Target, a DUF424 domain-containing protein: MFSYNLFEQGSDRMLAVCDDDIIGKSFGTGDIEITVSEFYAGKKTGEKEILDIARRSTIINAVGNRIVNLLIKNGLVESSSVLDIGGVKHAQVVST

Starting binder, a 112-residue nanobody (VHH): EVQLVESGGGLVQAGGSLRLSCVASGITSLDGEQAWYRQPPGNERDWVATIVGKFTIYADSVKGRFTVSRDNAKNTLYLQMNSLEPEDTATYYCWDDEHAIWGQGTLVTVSS

Folding the sequences together gives this model.
């Protein structure tokens, strides 16, 4: 299961998505850290629906090993753009 | 080396305003996504606002009162905070998504 928020402004749609089991956790140390905040905490969904949402989004911000690997597998995230922060994968995609 | 340095925090009375700045160094421009977070005393960091290009979004608790903006010529992210309330008291941090890096924070105290 995944947790997500969808933000819309004009023609842009931003998907903030995480693995549902990491909400409220922080990963990393010192200055290099990510917090899985309320930015990601929203509606829950499965793989098929989250892929449909991601394909329609112009901005994707994903945190979690399961969601990031899923997005890579489906060609929505390039593996070269993925950060590993304290053992958790994070990826951002922004359309120009 | 990439660094983010926040400034502009201080003591302000309820109903007042402050403008926070976050200056980036060690990179040529702020690209992609940046955000403001805040950490109330004894609590976790809470999301405040995010900016990606012209796209801006806010946590419900600050919507209509806070404005995030960016000046790329100065490599600076801003947070304009209006109608401040005591519950806005926190250390405010800027965050750069591309480098997953935080600043050291600037303390905002809102007195009643």
């Amino acid at each position: 299961m995944f947790s997500y928020n969808l933000f819309e402004q004009g023609s842009d749609r931003m998907l903030a998505v995480c693995d549902d089991d990491i909400i409220g956790k922080s990963f990393g140390t010192g200055d290099i850290e990510i917090t899985v905040s309320e930015f990601y905490a929203g509606k829950k969904t499965g793989e098929k629906e989250i892929l449909d949402i991601a394909r329609r989004s112009t901005i994707i911000n994903a945190v979690g090993n399961r969601i990031v690997n899923l997005l890579i597998k489906n060609g929505l995230v390039e593996s070269s753009s993925v950060l590993d922060i304290g053992g958790v994968k994070h990826a951002q995609v922004v359309s120009t | 080396e990439v660094q983010l340095v926040e400034s502009g925090g201080g003591l302000v009375q309820a109903g007042g305003s402050l403008r926070l700045s976050c200056v980036a160094s060690g990179i040529t421009s702020l690209d992609g996504e940046q955000a403001w977070y805040r950490q109330p005393p004894g609590n976790e960091r809470d999301w405040v606002a995010t900016i990606v290009g012209k796209f801006t979004i806010y946590a419900d608790s600050v919507k209509g009162r806070f404005t995030v903006s960016r000046d790329n010529a100065k490599n600076t992210l801003y947070l304009q905070m209006n109608s401040l309330e005591p519950e806005d008291t926190a250390t405010y941090y800027c965050w750069d998504d591309e480098h997953a890096i935080w600043g050291q924070g600037t303390l905002v105290t809102v007195s009643s």

The site lay mostly on the target's strands. The binder's CDR2 loop covered target Phe7, Gln9, Met14 and Ile59, while CDR3 met target Asn61, Ile85, His90 and the stretch from Asp31 to Ile34. Framework residues also reached that stretch, along with target Ser37 to Phe39. Numbering is sequential along each chain and follows no antibody scheme. All structures and effects on binding were computed, so they are plausible estimates rather than measurements.

## Mutant 1

Carrying F55Y and I101L, the binder was predicted to be severely impaired relative to the starting design, the first incumbent. Binder Phe55 had rested against target Phe7, Glu8, Gln9, Asp12, Met14 and Ile59, and Ile101 against target Asp31. The mutant could not be placed reliably, leaving no new contacts to explain the loss.

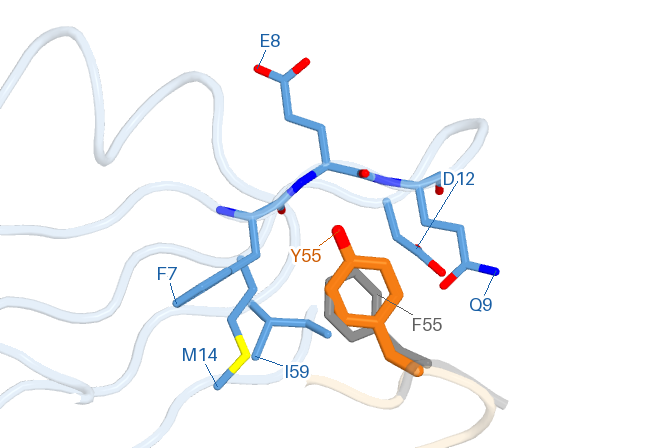
F55Y near target Phe7, Gln9 and Met14, with the old side chain gray, the new one orange and target residues blue. Dashes in these pictures mark polar contacts in a single prediction; the text counts only contacts that most of the models share.

## Mutant 2

The computed verdict on F55Y with D97G was strongly detrimental. Glycine removed a side chain that had hydrogen-bonded to target Asn61 and His90, and again no dependable pose emerged. Suspicion fell on the shared tyrosine, though neither mutant isolated it.

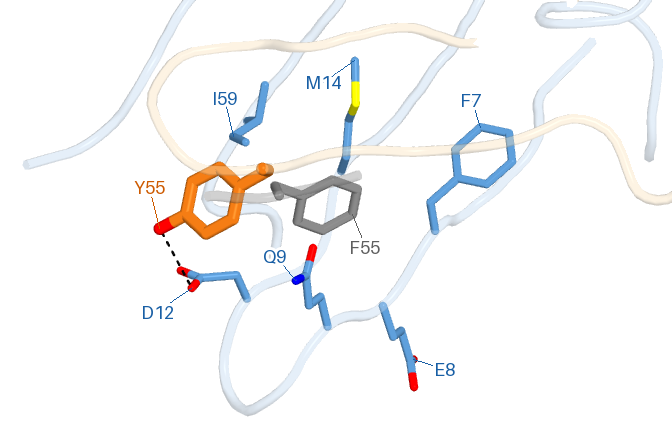
F55Y beside target Phe7, Asp12 and Ile59.

## Mutant 3

Next to the incumbent, the G53R and E98Q mutant was predicted to bind better. Where glycine had made no lasting contact, binder Arg53 formed a salt bridge with target Asp12, lay against Val94 and hydrogen-bonded to the Ser95 backbone. Binder position 98 still only grazed target Leu83, so arginine was the likelier contributor. Both swaps were carried forward.

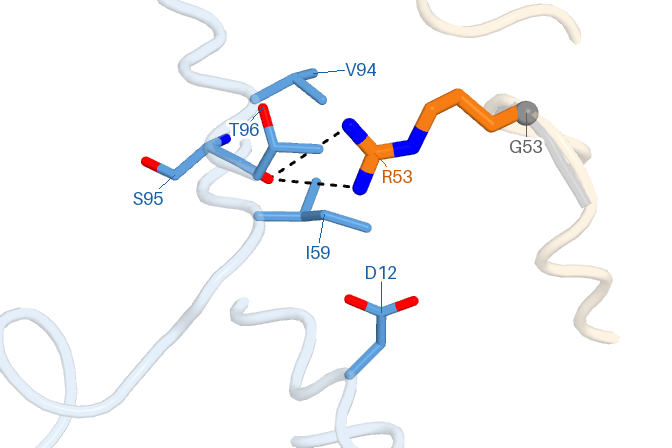
G53R with target Asp12, Val94 and Ser95.

## Mutant 4

The binder was changed by E33G and F55Y, and a large predicted impairment followed. Binder position 33 lost its hydrogen bonds to target Asn61 and Gln92, while Tyr55 kept only target Gln9 among phenylalanine's partners. Binder Trp47 also left target Phe7, suggesting a wider loosening.

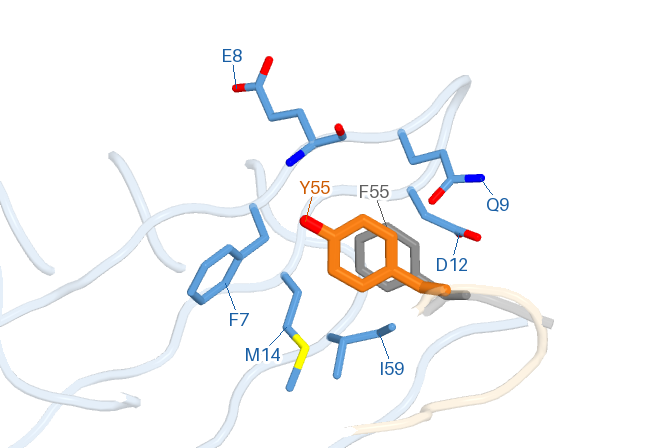
F55Y with target Phe7, Gln9 and Met14.

## Mutant 5

With T56E and A100G, modelled binding was impaired relative to the incumbent. Binder position 56 lost its backbone hydrogen bond to target Gln9, and position 100 gave up both its backbone pairing with target Glu33 and its packing against Ile85. Either loop could have accounted for the decline.

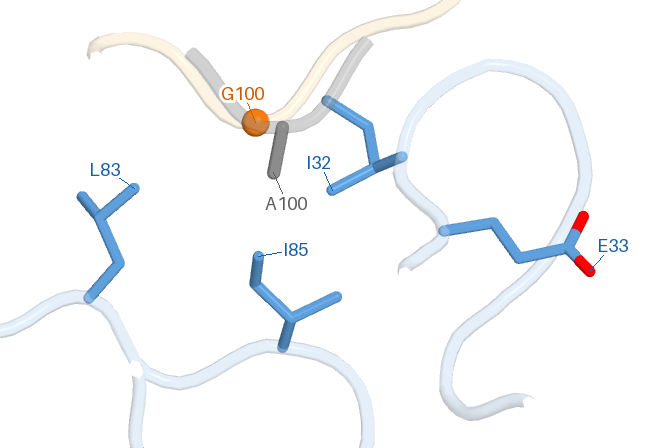
A100G beside target Glu33 and Ile85.

## Mutant 6

R53M with K54T was judged detrimental in the prediction. Binder Met53 lay against target Ile59 and Val94 but lacked arginine's polar links to Asp12 and Ser95. Binder position 54 merely brushed target Gln9 before and after, so the visible change was at 53.

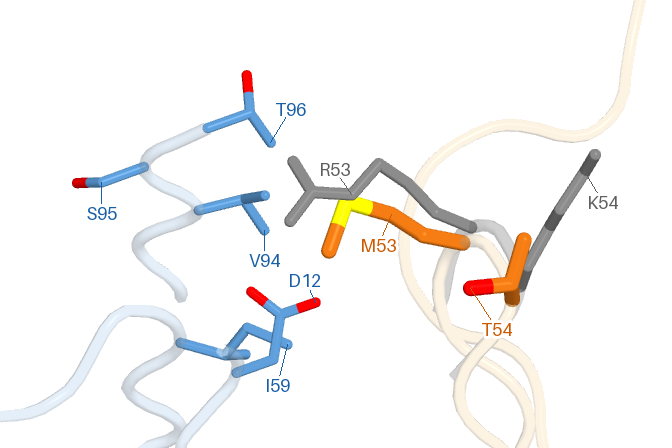
R53M and K54T with target Asp12, Ile59 and Val94.

## Mutant 7

The D97E and A100Y mutant was expected to bind worse than the incumbent. Binder Glu97 kept hydrogen bonds to target Asn61 and His90 but not Gln92. Binder Tyr100 reached target Ile32, Leu83, Ile85 and His90, yet the backbone pairings with target Asp31 and Glu33 disappeared. The added bulk may have displaced the loop.

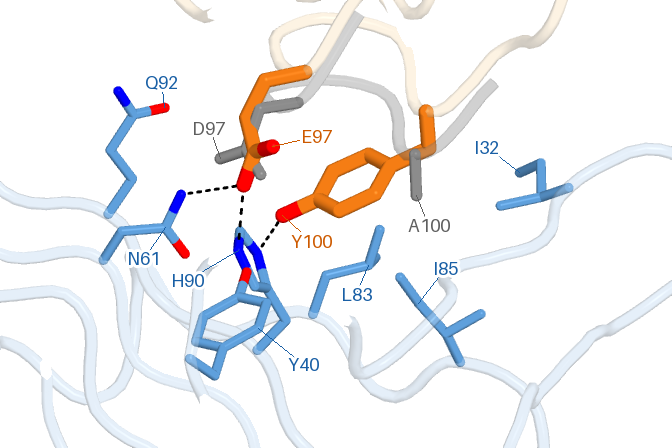
A100Y and D97E among target Ile32, Asn61, Ile85 and His90.

## Mutant 8

Swapping in T28I and I57P brought a predicted enhancement, and this mutant became the incumbent. Binder position 28 had no stable target contact in either form, and Pro57 sat against target Phe7 as isoleucine had. The contacts did not explain the gain, though proline may have usefully restricted the backbone.

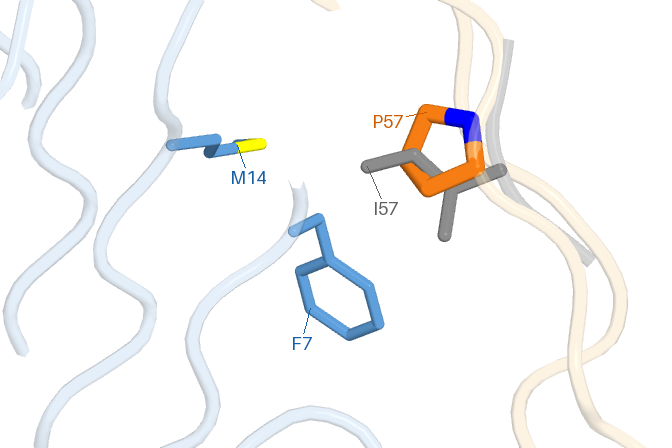
I57P next to target Phe7 and Met14.

## Mutant 9

Carrying E33Q and P57Y, the binder was greatly impaired in modelled binding. Binder Gln33 lacked glutamate's hydrogen bond to target Asn61. Binder Tyr57 spread over target Phe7, Gln9 and Met14, while binder Phe55 lost target Phe7, Glu8 and Met14, as if the two rings competed for one surface.

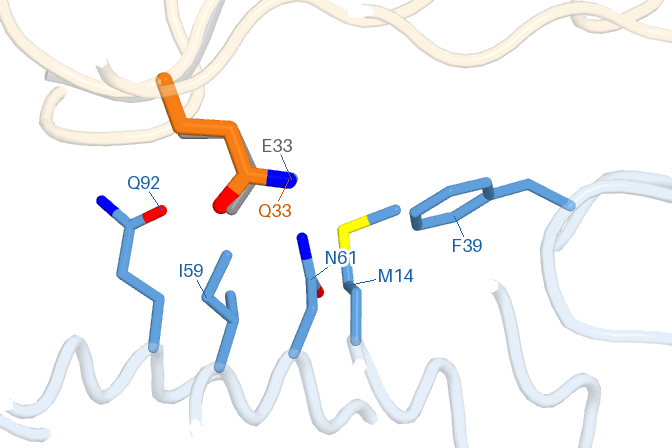
E33Q near target Phe39, Asn61 and Gln92.

## Mutant 10

For R53K with I101P, the computed verdict was heavily detrimental. Binder Lys53 retained the salt bridge to target Asp12 but missed the Ser95 backbone. Binder Pro101 settled against target Asp31 and Ile32, while binder Trp95 left target Glu33 and Ile34, and binder Tyr37 lost its hydrogen bond to target Ser37. Proline may have distorted this side of the interface.

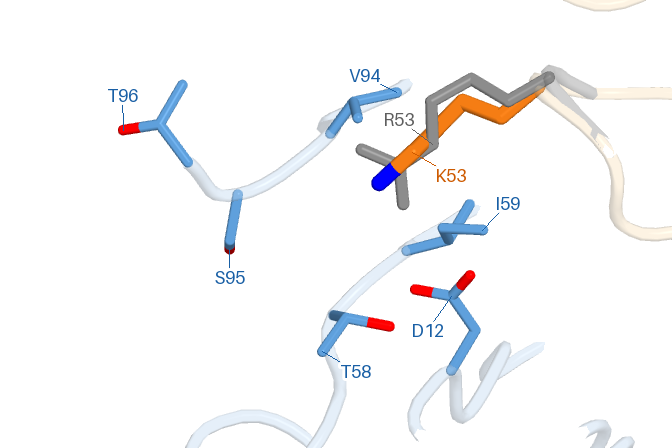
R53K with target Asp12, Val94 and Ser95.

## Mutant 11

Beside the incumbent, the R53K and P57L mutant was predicted to bind worse. This time lysine preserved arginine's links to target Asp12, Val94 and Ser95, and binder Leu57 still met target Phe7. The contacts offered no clear cause, although losing proline's rigidity was a possibility.

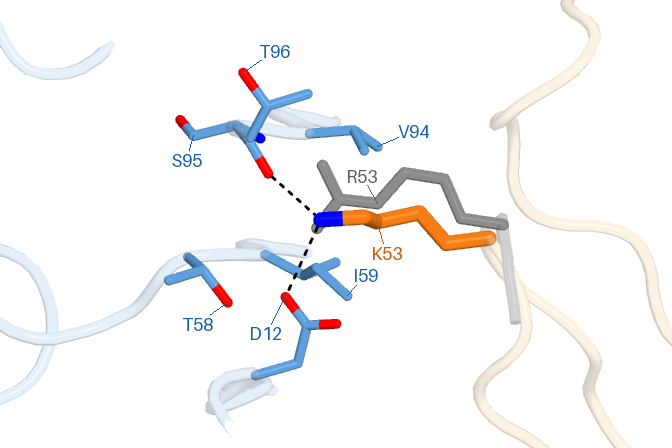
R53K beside target Asp12, Ile59 and Ser95.

## Mutant 12

The swaps E33W and F55N led to a computed impairment. Binder Trp33 covered a broad patch including target Met14, Phe39 and Ile59, but made no hydrogen bond to Asn61. Binder Asn55 bonded to the target Phe7 backbone and packed against only Gln9 and Met14. A small polar residue may have suited this partly hydrophobic surface poorly.

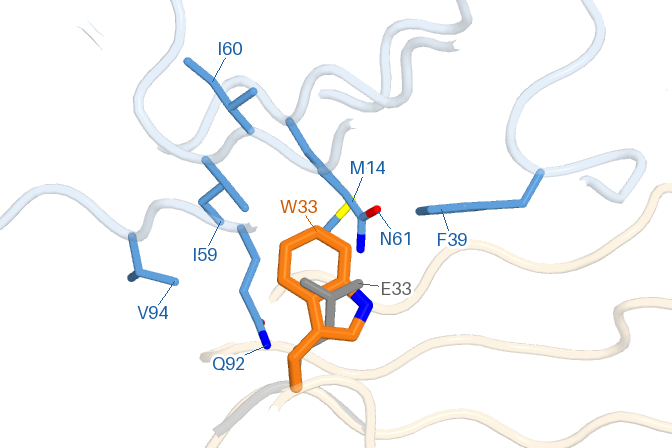
E33W among target Met14, Phe39, Ile59 and Asn61.

## Mutant 13

With T50D and R53G, predicted binding fell below the incumbent's. Returning to glycine erased the contacts with target Asp12, Val94 and Ser95, while binder Asp50 put a carboxylate against the nonpolar ring of target Phe39. Both were plausible costs.

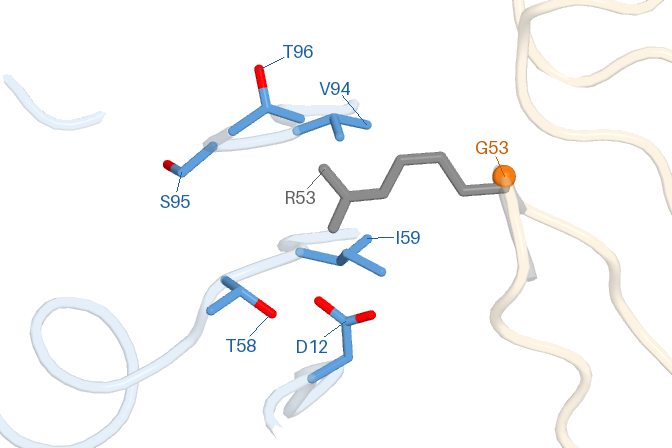
R53G near target Asp12, Val94 and Ser95.

## Mutant 14

F55I with Q98N was computed to be beneficial, and both swaps were kept. Binder Ile55 covered less than phenylalanine had, retaining target Phe7, Glu8 and Gln9, but binder Thr50 gained target Phe39 and Val52 gained target Met14. Binder Asn98 turned a glancing contact with target Gln92 into a hydrogen bond. That bond, a better seating of CDR2, or both could have helped.

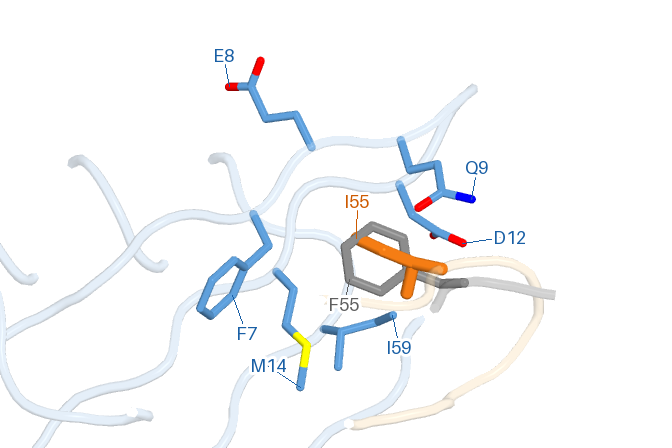
F55I with target Phe7, Glu8 and Gln9.

## Mutant 15

The E33L and A100V mutant was expected to bind about as well as the incumbent, which stayed. Binder Leu33 traded the hydrogen bond to target Asn61 for contact with Phe39. Binder Val100 lost the backbone pairing with target Glu33 but lay against Ile32 and Ile85. Hydrophobic contact may have offset the polar losses.

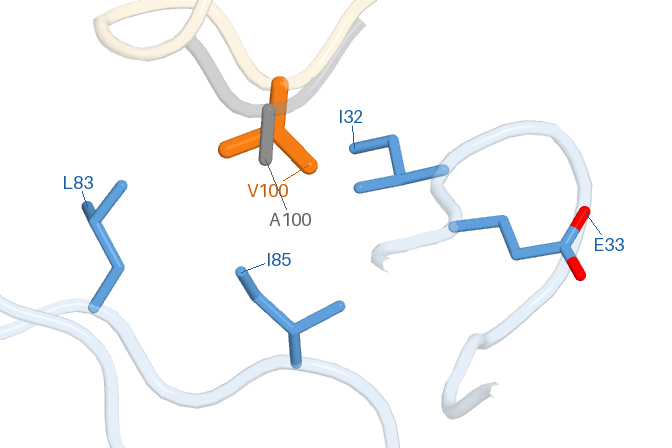
A100V beside target Ile32, Glu33 and Ile85.

## Mutant 16

Changing the binder by R53L and W95M had essentially no net predicted effect, and neither swap was kept. Binder Leu53 exchanged the links to target Asp12 and Ser95 for packing against Ile59 and Val94, and binder Met95 lost tryptophan's contact with target Ile34. The salt bridge thus appeared replaceable in this setting.

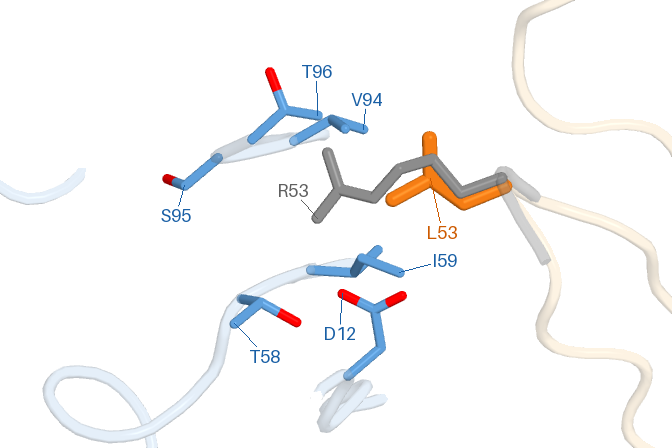
R53L with target Asp12, Ile59 and Val94.

## Mutant 17

Carrying K54G and I55Y, the binder was predicted to be far weaker than the incumbent. Binder Gly54 lost the backbone hydrogen bond to target Gln9. Binder Tyr55 packed widely and bonded to the backbones of target Phe7 and Glu8, so its contacts did not explain the drop. Still, this was the fourth steep decline involving that tyrosine.

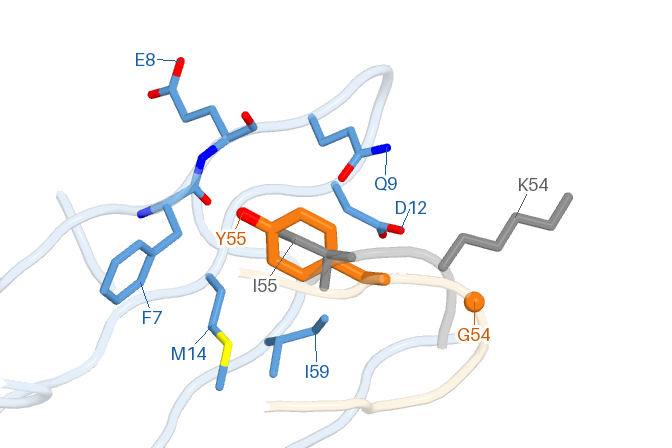
I55Y and K54G near target Phe7, Glu8 and Gln9.

## Mutant 18

The modelled verdict on V52P with D97N was severely detrimental. Binder Val52 had covered target Met14 and Ile59, and Asp97 had hydrogen-bonded to target Asn61, His90 and Gln92. No trustworthy pose was found, so a strained CDR2 could not be told apart from the loss of a useful charge.

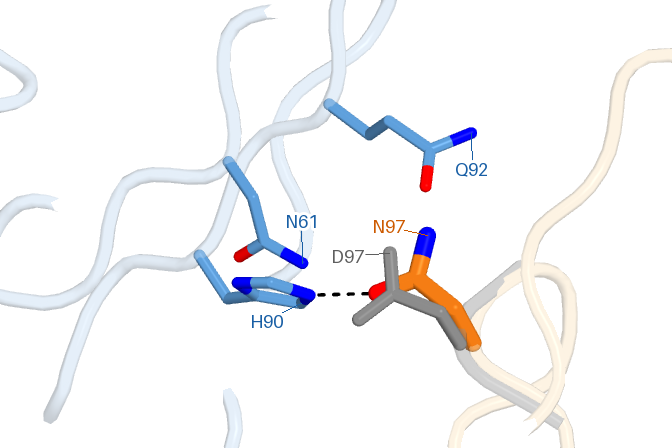
D97N with target Asn61, His90 and Gln92.

## Mutant 19

Next to the incumbent, the K54R and T56S mutant was predicted to bind about equally well, and it was not adopted. Both binder positions kept their backbone hydrogen bonds to target Gln9, which presumably explained why conservative side-chain changes mattered little.

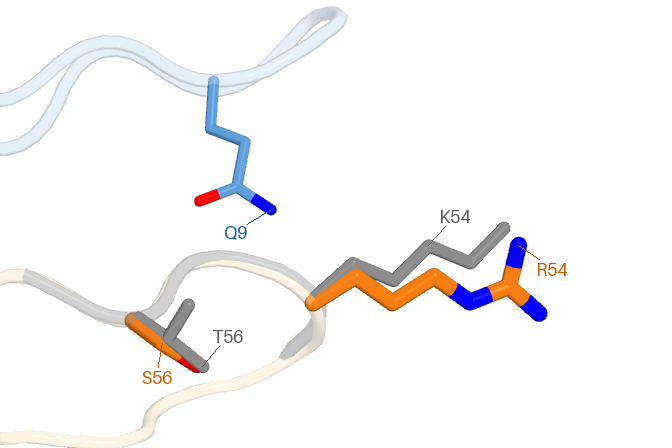
K54R and T56S beside target Gln9.

## The resulting design

The best design overall was mutant 14: EVQLVESGGGLVQAGGSLRLSCVASGIISLDGEQAWYRQPPGNERDWVATIVRKITPYADSVKGRFTVSRDNAKNTLYLQMNSLEPEDTATYYCWDDNHAIWGQGTLVTVSS

It carried T28I, G53R, F55I, I57P and E98N. It was predicted to bind far better than the start, and its interface was modelled with confidence.

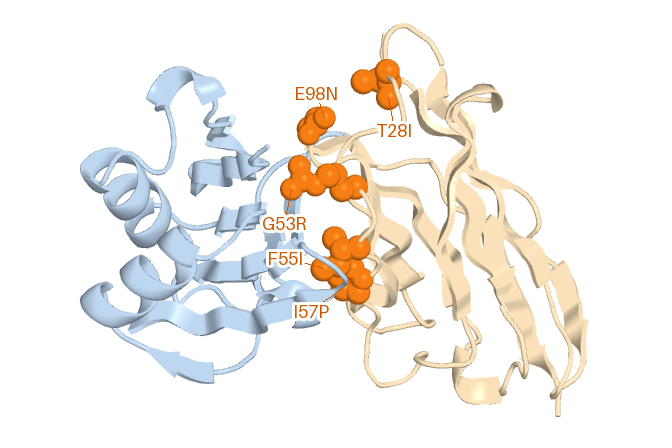
The final complex, with the target pale blue, the binder pale orange and side chains that differ from the start as orange spheres.

## What the target wanted

Swaps always came in pairs, so preferences at single positions remained inferences. In CDR2, the predictions favored compact nonpolar residues over target Phe7, Met14 and Ile59, namely binder Val52, Ile55 and Pro57. They also favored backbone hydrogen bonds between binder positions 54 and 56 and target Gln9. At binder position 53, arginine reaching target Asp12 and Ser95 served well, with leucine a possible alternative.

In CDR3, they favored short polar side chains, binder Asp97 and Asn98, facing the cluster of target Asn61, His90 and Gln92, and alanine or valine at 100 against target Ile85. Binder position 33 accommodated glutamate or leucine, and position 95 tryptophan or methionine. Framework Tyr37, Arg45, Trp47 and Trp102 also carried the interface, but were never varied.

The clearest thing to avoid was tyrosine at binder position 55. With less evidence, the predictions also disfavored tyrosine at 57 or 100, proline at 52 or 101, glycine in place of contacting residues, and each replacement tried for Asp97.